Client: The target is the ribonuclease P protein component from Alphaproteobacteria: MKRLKQRADFLAAAAGHRAPAGGFVLQARDRHEDGPVRVGFTCSKKVGNSVERNRVRRRLREVVRLSPPEAMRRGFDYVLIGRTTALQMPFDRLVEDFGRALRRVHASRPDPKSQSVNAGGTPNTTPHRGAK

The starting binder is a nanobody: QVQLVESGGGLVQPGGSLRLSCVDSRSISDVEISNWYRQAPGKERELVAALINDDDTYYADSVKGRFTISRDNAKNTVYLQMRDLKPEDTAVYYCNLAYERLEGRSPWGQGTQVTVSS

Predicted starting complex, target first:
């Protein structure tokens, strides 16, 4: 599993599948290629100052680390957009909500390859940073 | 259900300008990210521009300095102002709006054709 780093890849994830949860929104994008799972973490500016946003990102990183690896699919980008409620939400609720959100994004029909998106520009390995 | 509609494309000479519009029947006040993509024949859709939270922008290197994304919440419209158009900008242009509360995929419209040709 790798971290999503490029801004264009985060933005490309916004064209994928969204599943809102109590403390975050999960976005899932099929890259239509064989490759590692990539996960990115962002926060809405509504969450608060940089300390609060860093806390939310840290909590969400831990949620993903503790989740079963088989719940995420190879060739996919996932972006978790933290919400204000993630600051105080019980951690076990975030873990449970993440598992449900993963099931929702994968229960839907896959993106047609004819509508797959490229982040634009010149990525080093794979497309980067965004929302759907 | 009615979905977003792109418009404002057309045939234009190199160096010319066009303004694309994207209108959704739903209010765009809840849109977190407004994206413009383009797709030339035989190519994948590529991200051209994005507006994040009404104040942060992204532009692909190929259009930086020439294109400007904006939105008008009162008119429920997202715009792509294109200046100094080049033949390589020829494509179908699509918008895609990421709503804060939307579950599932934001739908794609049919797009609007931009052709830059002398």
């Amino acid at each position: 599993m790798k971290r999503l780093k490029q801004r264009a890849d985060f933005l490309a994830a916004a064209a994928g599948h969204r599943a809102p949860a109590g403390g975050f929104v999960l976005q899932a994008r099929d890259r239509h290629e064989d490759g590692p799972v990539r996960v990115g973490f962002t926060c809405s500016k509504k969450v608060g100052n940089s300390v609060e946003r860093n806390r939310v990102r840290r909590r969400l990183r831990e949620v993903v680390r503790l989740s079963p690896p088989e719940a995420m699919r190879r060739g996919f980008d996932y972006v978790l957009i933290g919400r204000t409620t993630a600051l105080q939400m019980p951690f076990d609720r975030l873990v449970e909500d993440f598992g449900r959100a993963l099931r929702r994004v994968h229960a839907s029909r896959p993106d047609p390859k004819s509508q797959s998106v490229n982040a634009g520009g010149t990525p080093n390995t794979t497309p980067h940073r965004g929302a759907k | 259900q009615v979905q977003l509609v792109e418009s404002g494309g057309g045939l234009v000479q190199p160096g010319g300008s066009l303004r694309l519009s994207c209108v959704d029947s739903r209010s765009i006040s809840d849109v977190e990210i407004s994206n413009w993509y383009r797709q030339a024949p035989g190519k994948e859709r590529e991200l051209v521009a994005a507006l994040i939270n009404d104040d942060d922008t992204y532009y692909a290197d190929s259009v930086k300095g020439r294109f400007t994304i904006s939105r008008d919440n009162a008119k429920n419209t997202v715009y792509l102002q294109m200046r100094d158009l080049k033949p390589e900008d020829t494509a179908v242009y699509y918008c895609n709006l990421a709503y804060e509360r939307l579950e599932g995929r934001s739908p794609w419209g049919q797009g609007t054709q931009v052709t830059v040709s002398s």

What does the site look like?

Consultant: A target helix presents Arg7 beside a nonpolar patch of Ala8, Leu11, Ala14 and Ala15. Next comes a strand running from His17 through Arg18 to Pro20. The nanobody covers the helix with CDR1, CDR2 and framework residues, while CDR3 follows the strand and reaches the target's Asp111. Numbering is sequential along each chain, with no antibody scheme. The structures and binding effects, however plausible, are all computed rather than measured.

Client: The first step is I52Q in CDR2, where Ile52 rests against the target's Leu11. Is predicted binding preserved?

Consultant: Preserved and improved, so this becomes the incumbent, the best design so far. Gln52 hydrogen-bonds to the target's Arg7, and binder Arg105 gains a hydrogen bond to target His17. A polar tip probably suits this border between leucine and arginine.

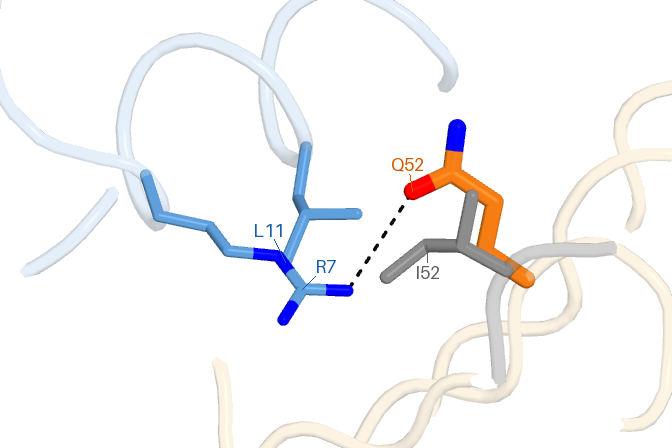
I52Q beside the target's Arg7 and Leu11, with the old side chain gray, the new one orange and target residues blue. Dashes in these pictures mark polar contacts in a single prediction; the text counts only contacts that most of the models share.

Client: Next come D56R and S106F. Asp56 in CDR2 forms a salt bridge with the target's Arg7, while Ser106 in CDR3 has no stable contact. In short, what is the expected effect?

Consultant: They are expected to diminish binding greatly, and no reliable pose emerges. Putting a positive charge opposite Arg7 is a plausible cause, though Phe106 could contribute.

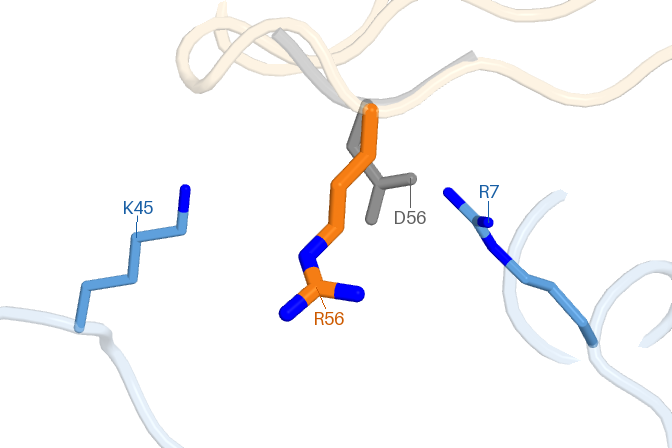
D56R, overlaid on the incumbent's pose, with the target's Arg7 and Lys45.

Client: Where does D56H alone, replacing that same partner of Arg7, stand against the incumbent?

Consultant: Far behind in the predictions, with no convincing placement on the target. Histidine is bulkier and mostly neutral, which suggests that the site needs aspartate's compact negative charge.

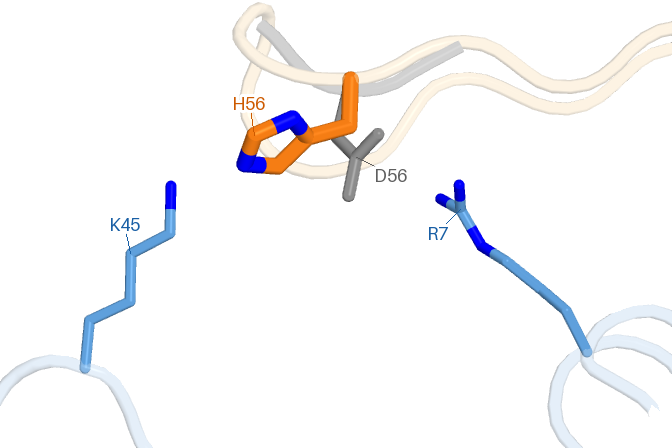
D56H, overlaid on the incumbent's pose, near the target's Arg7 and Lys45.

Client: Take I28N with Q52I. Ile28 in CDR1 makes no lasting contact, and Gln52 hydrogen-bonds to the target's Arg7. Any binding penalty?

Consultant: Yes, a predicted penalty, so Gln52 stays. Ile52 returns to the target's Leu11, binder Ile33 loses touch with target Ala14, and Asn28 finds no partner. The lost hydrogen bond fits the first step, although Asn28's share is unknown.

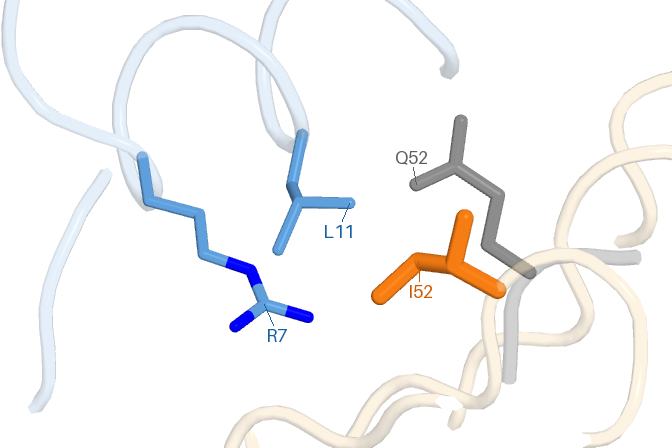
Q52I with the target's Arg7 and Leu11.

Client: In CDR2, Thr57 grazes the target's Arg7, and Tyr58 lies against its Ala8 and Leu11. Do T57S and Y58W give a gain of affinity?

Consultant: Yes, predicted affinity improves, and both carry forward. Ser57 still only brushes Arg7, whereas Trp58 spans Arg7, Ala8 and Leu11. The broader ring may cover the helix better, but this step cannot separate the two substitutions.

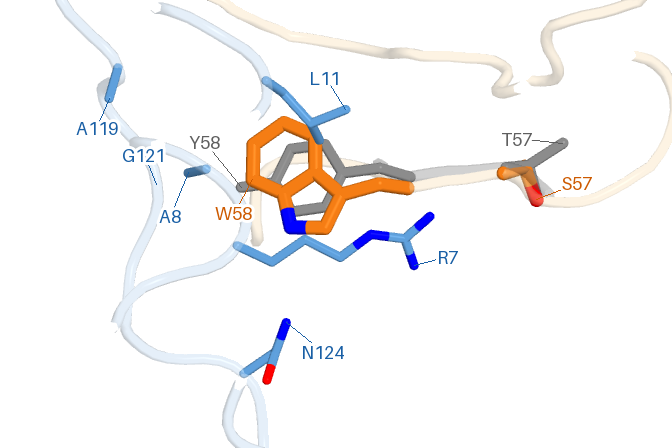
Y58W and T57S with target residues including Arg7, Ala8 and Leu11.

Client: Asn35 in CDR1 lightly touches the target's Leu11 and Ala14. Would N35D be a gain or a loss?

Consultant: A large predicted loss, leaving no dependable pose. The shape hardly changes, so the likely cost is burying a charge beside nonpolar residues. Aspartate also lacks the amide's hydrogen-bond donor.

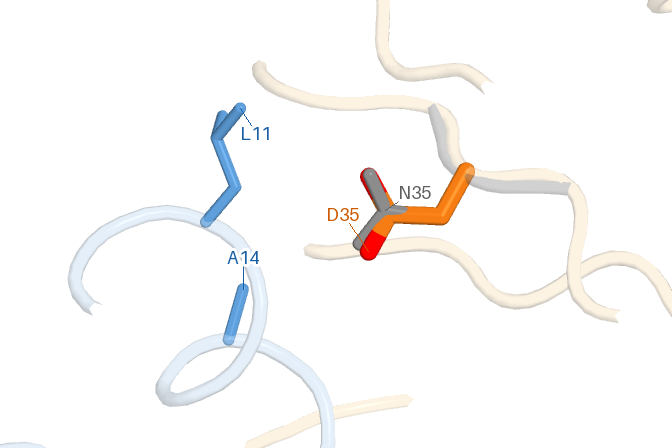
N35D, overlaid on the incumbent's pose, beside the target's Leu11 and Ala14.

Client: Also in CDR1, Glu32 forms salt bridges with the target's Arg18 and Arg83, and Ile33 sits against its Leu11 and Ala14. Is binding preserved with E32D and I33P?

Consultant: It is predicted to improve, making this the incumbent. Pro33 keeps both nonpolar contacts, and binder Leu102 gains a backbone hydrogen bond to Arg18. Yet Asp32 has no steady partner, and binder Asp55 loses its salt bridge to target Lys45. The contacts don't readily explain the gain. Proline may stiffen the loop, but neither substitution is isolated.

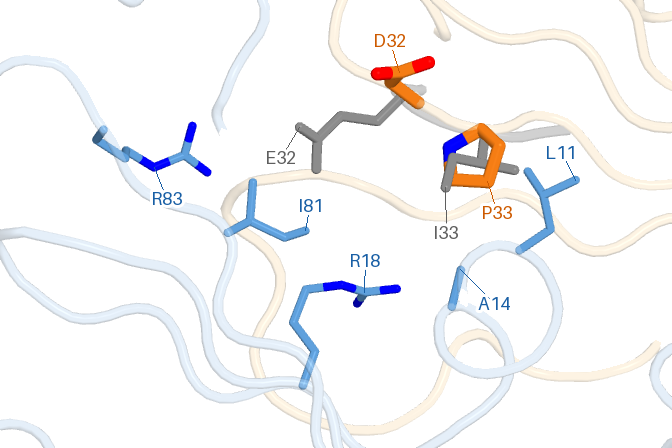
I33P and E32D with target residues including Leu11, Ala14, Arg18 and Arg83.

Client: Ser57 just skims the target's Arg7. What is the expected effect of S57T?

Consultant: Essentially none, so Ser57 stays. Thr57 makes a backbone hydrogen bond to Arg7 without evident benefit. This points to Trp58 as the likelier source of the earlier paired gain.

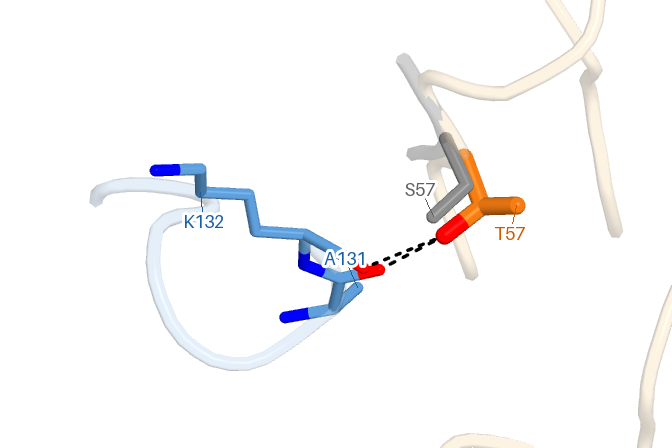
S57T with the target's Ala131 and Lys132.

Client: Trp58 covers the target's Arg7, Ala8 and Leu11, and Glu103 in CDR3 leans on its Pro20. Where does a variant with W58D and E103F stand?

Consultant: Far behind the incumbent, by prediction, and without a trustworthy pose. Aspartate cannot supply the ring's broad surface, while phenylalanine removes a negative charge near a basic target. Either could be responsible.

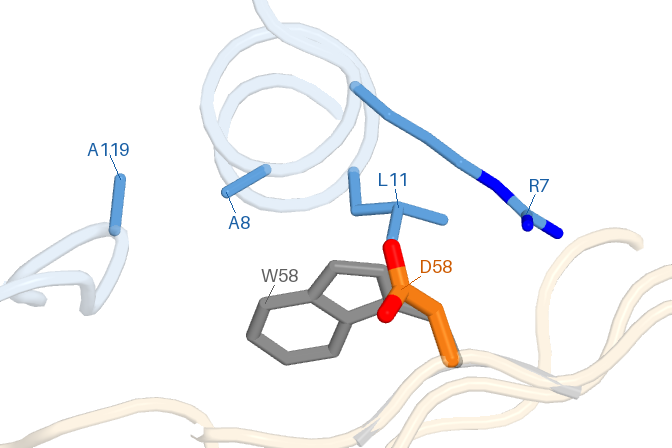
W58D, overlaid on the incumbent's pose, with the target's Arg7, Ala8, Leu11 and Ala119.

Client: Pro33 contacts the target's Leu11 and Ala14. Arg105 in CDR3 lies against the target's His17, hydrogen-bonds to its Ser108 and Arg109 backbone, and forms a salt bridge with its Asp111. Any penalty from P33E and R105F?

Consultant: Yes, a heavy predicted penalty, and the model finds no reliable pose. Glutamate brings charge to a nonpolar patch, and phenylalanine cannot make arginine's polar bonds. Both may do harm.

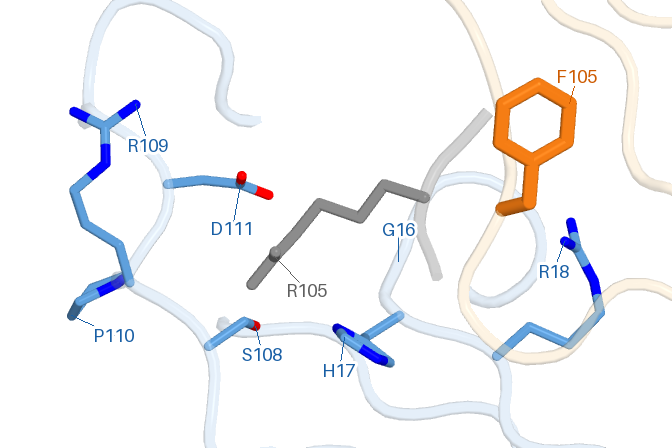
R105F, overlaid on the incumbent's pose, with target residues including His17, Ser108, Arg109 and Asp111.

Client: In CDR3, Ala98 grazes the target's Ala14 and Arg18, and Leu102 has that backbone hydrogen bond to Arg18. Do A98T and L102Y raise affinity?

Consultant: No, predicted affinity falls sharply, and the placement becomes uncertain. Both side chains grow, perhaps crowding the loop against the strand, but the old contacts don't identify a cause.

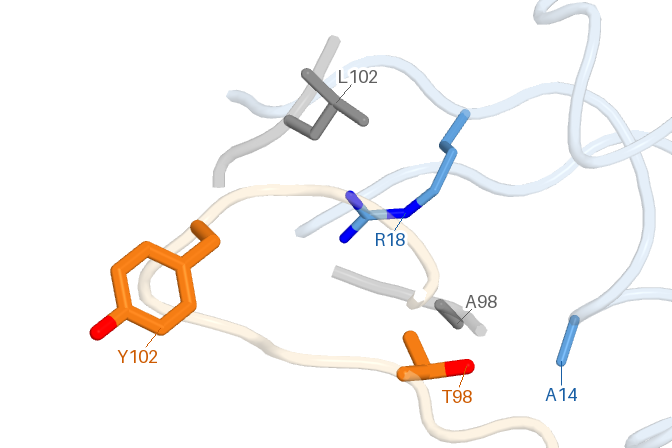
A98T and L102Y with the target's Ala14 and Arg18.

Client: Would P33N alone, at the contact with the target's Leu11 and Ala14, be a gain or a loss?

Consultant: A large predicted loss, with no credible pose. Isoleucine and proline both fit here, whereas the asparagine and glutamate variants fare badly. I infer that the position needs a nonpolar side chain.

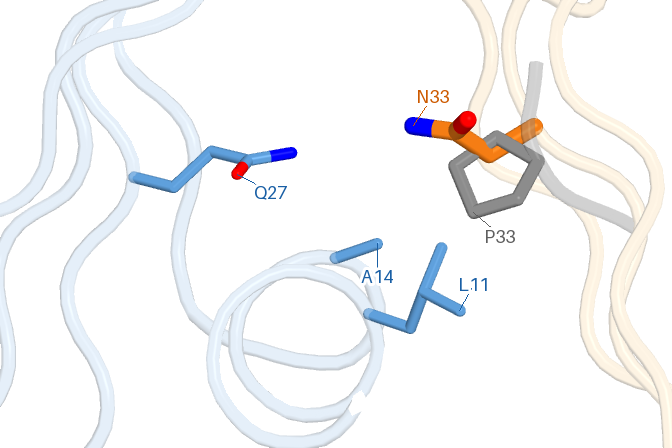
P33N with the target's Leu11, Ala14 and Gln27.

Client: Asp56 holds the target's Arg7 through a salt bridge and a backbone hydrogen bond, and Trp58 covers Arg7, Ala8 and Leu11. Is binding preserved with D56Q and W58F?

Consultant: No, it is greatly reduced in the model, and the pose shifts. Gln56 scarcely reaches Arg7, and Phe58 keeps only Ala8 and Leu11. Binder Asn35 and Gln39 lose hydrogen bonds to the backbone of target Leu11 and Ser114 respectively, and binder Tyr37 leaves target Val117. Loosening two holds on Arg7 may unseat the wider interface.

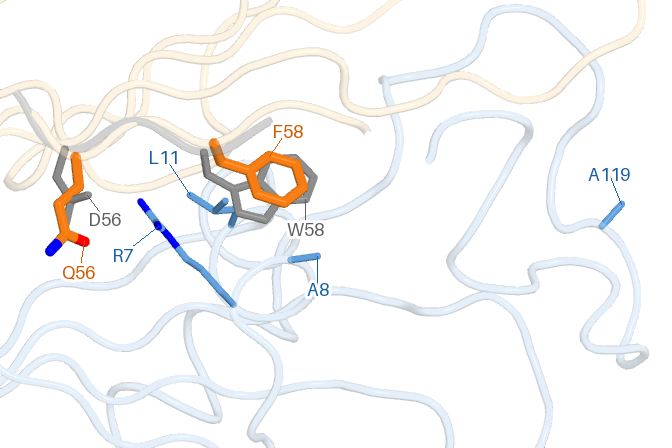
W58F and D56Q with the target's Arg7, Ala8, Leu11 and Ala119.

Client: Asp56 pairs with the target's Arg7, and Arg105 with its Asp111 and nearby residues. What is expected from D56Y and R105E?

Consultant: Much weaker predicted binding. Tyr56 rests against Arg7 and Glu105 against the target's His17, but both salt bridges disappear, along with Arg105's hydrogen bonds. The framework's Tyr37, Gln39 and Arg45 also lose contacts with the target's tail. Packing apparently cannot replace the charge pairs, and Asp111 may repel Glu105.

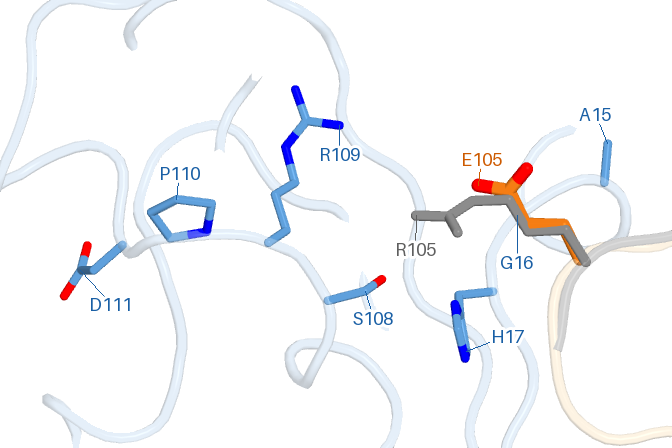
R105E with target residues including His17, Ser108, Arg109 and Asp111.

Client: Ala50 in CDR2 touches the target's Leu11, and Glu103 its Pro20. Where does a variant with A50L and E103Y stand?

Consultant: Far behind the incumbent in the predictions, with no settled pose. Leucine may overfill the space beside Leu11. Both variants with an aromatic residue at 103 fare badly, but each carries a second substitution, so the blame is uncertain.

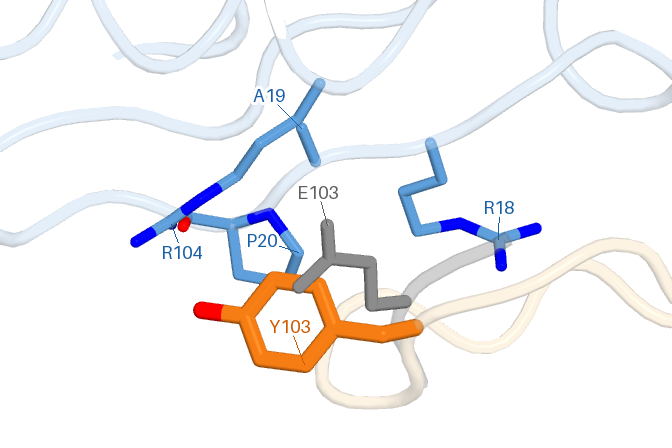
E103Y, overlaid on the incumbent's pose, with the target's Arg18, Ala19, Pro20 and Arg104.

Client: Which design is best overall?

Consultant: The one carrying E32D, I33P, I52Q, T57S and Y58W. It has a confidently modelled interface and is predicted to bind far better than the start: QVQLVESGGGLVQPGGSLRLSCVDSRSISDVDPSNWYRQAPGKERELVAALQNDDDSWYADSVKGRFTISRDNAKNTVYLQMRDLKPEDTAVYYCNLAYERLEGRSPWGQGTQVTVSS

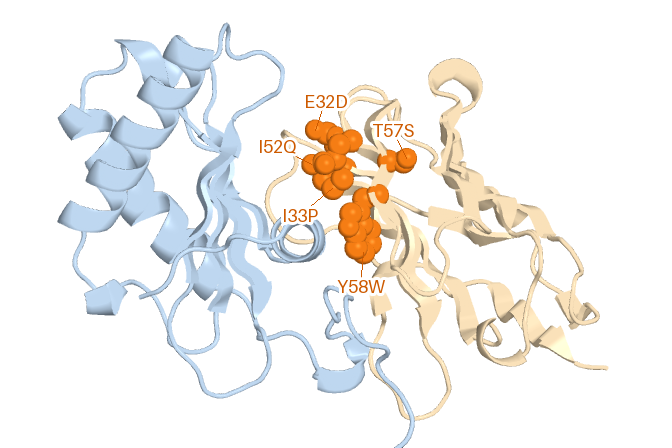
The final complex, with the target pale blue, the binder pale orange and side chains that differ from the start as orange spheres.

Client: What does this target want from a binder?

Consultant: The predictions favor surrounding the target's Arg7 with an acid at binder position 56, a hydrogen-bonding glutamine at 52 and a broad aromatic ring at 58. Against its Leu11 and Ala14, they favor nonpolar Pro33 and neutral Asn35. Position 57 accepts serine or threonine.

In the best model, the CDR3 backbone hydrogen-bonds to the target's Arg18, binder Arg105 pairs with target Asp111, and the framework holds the target's tail from Lys113 to Asn118.

The clearest things to avoid are losing Asp56, putting a polar residue at 33 and adding negative charge at 35. Paired substitutions also suggest caution about replacing Arg105, shrinking Trp58 or adding bulk at 50, 98, 102 and 103.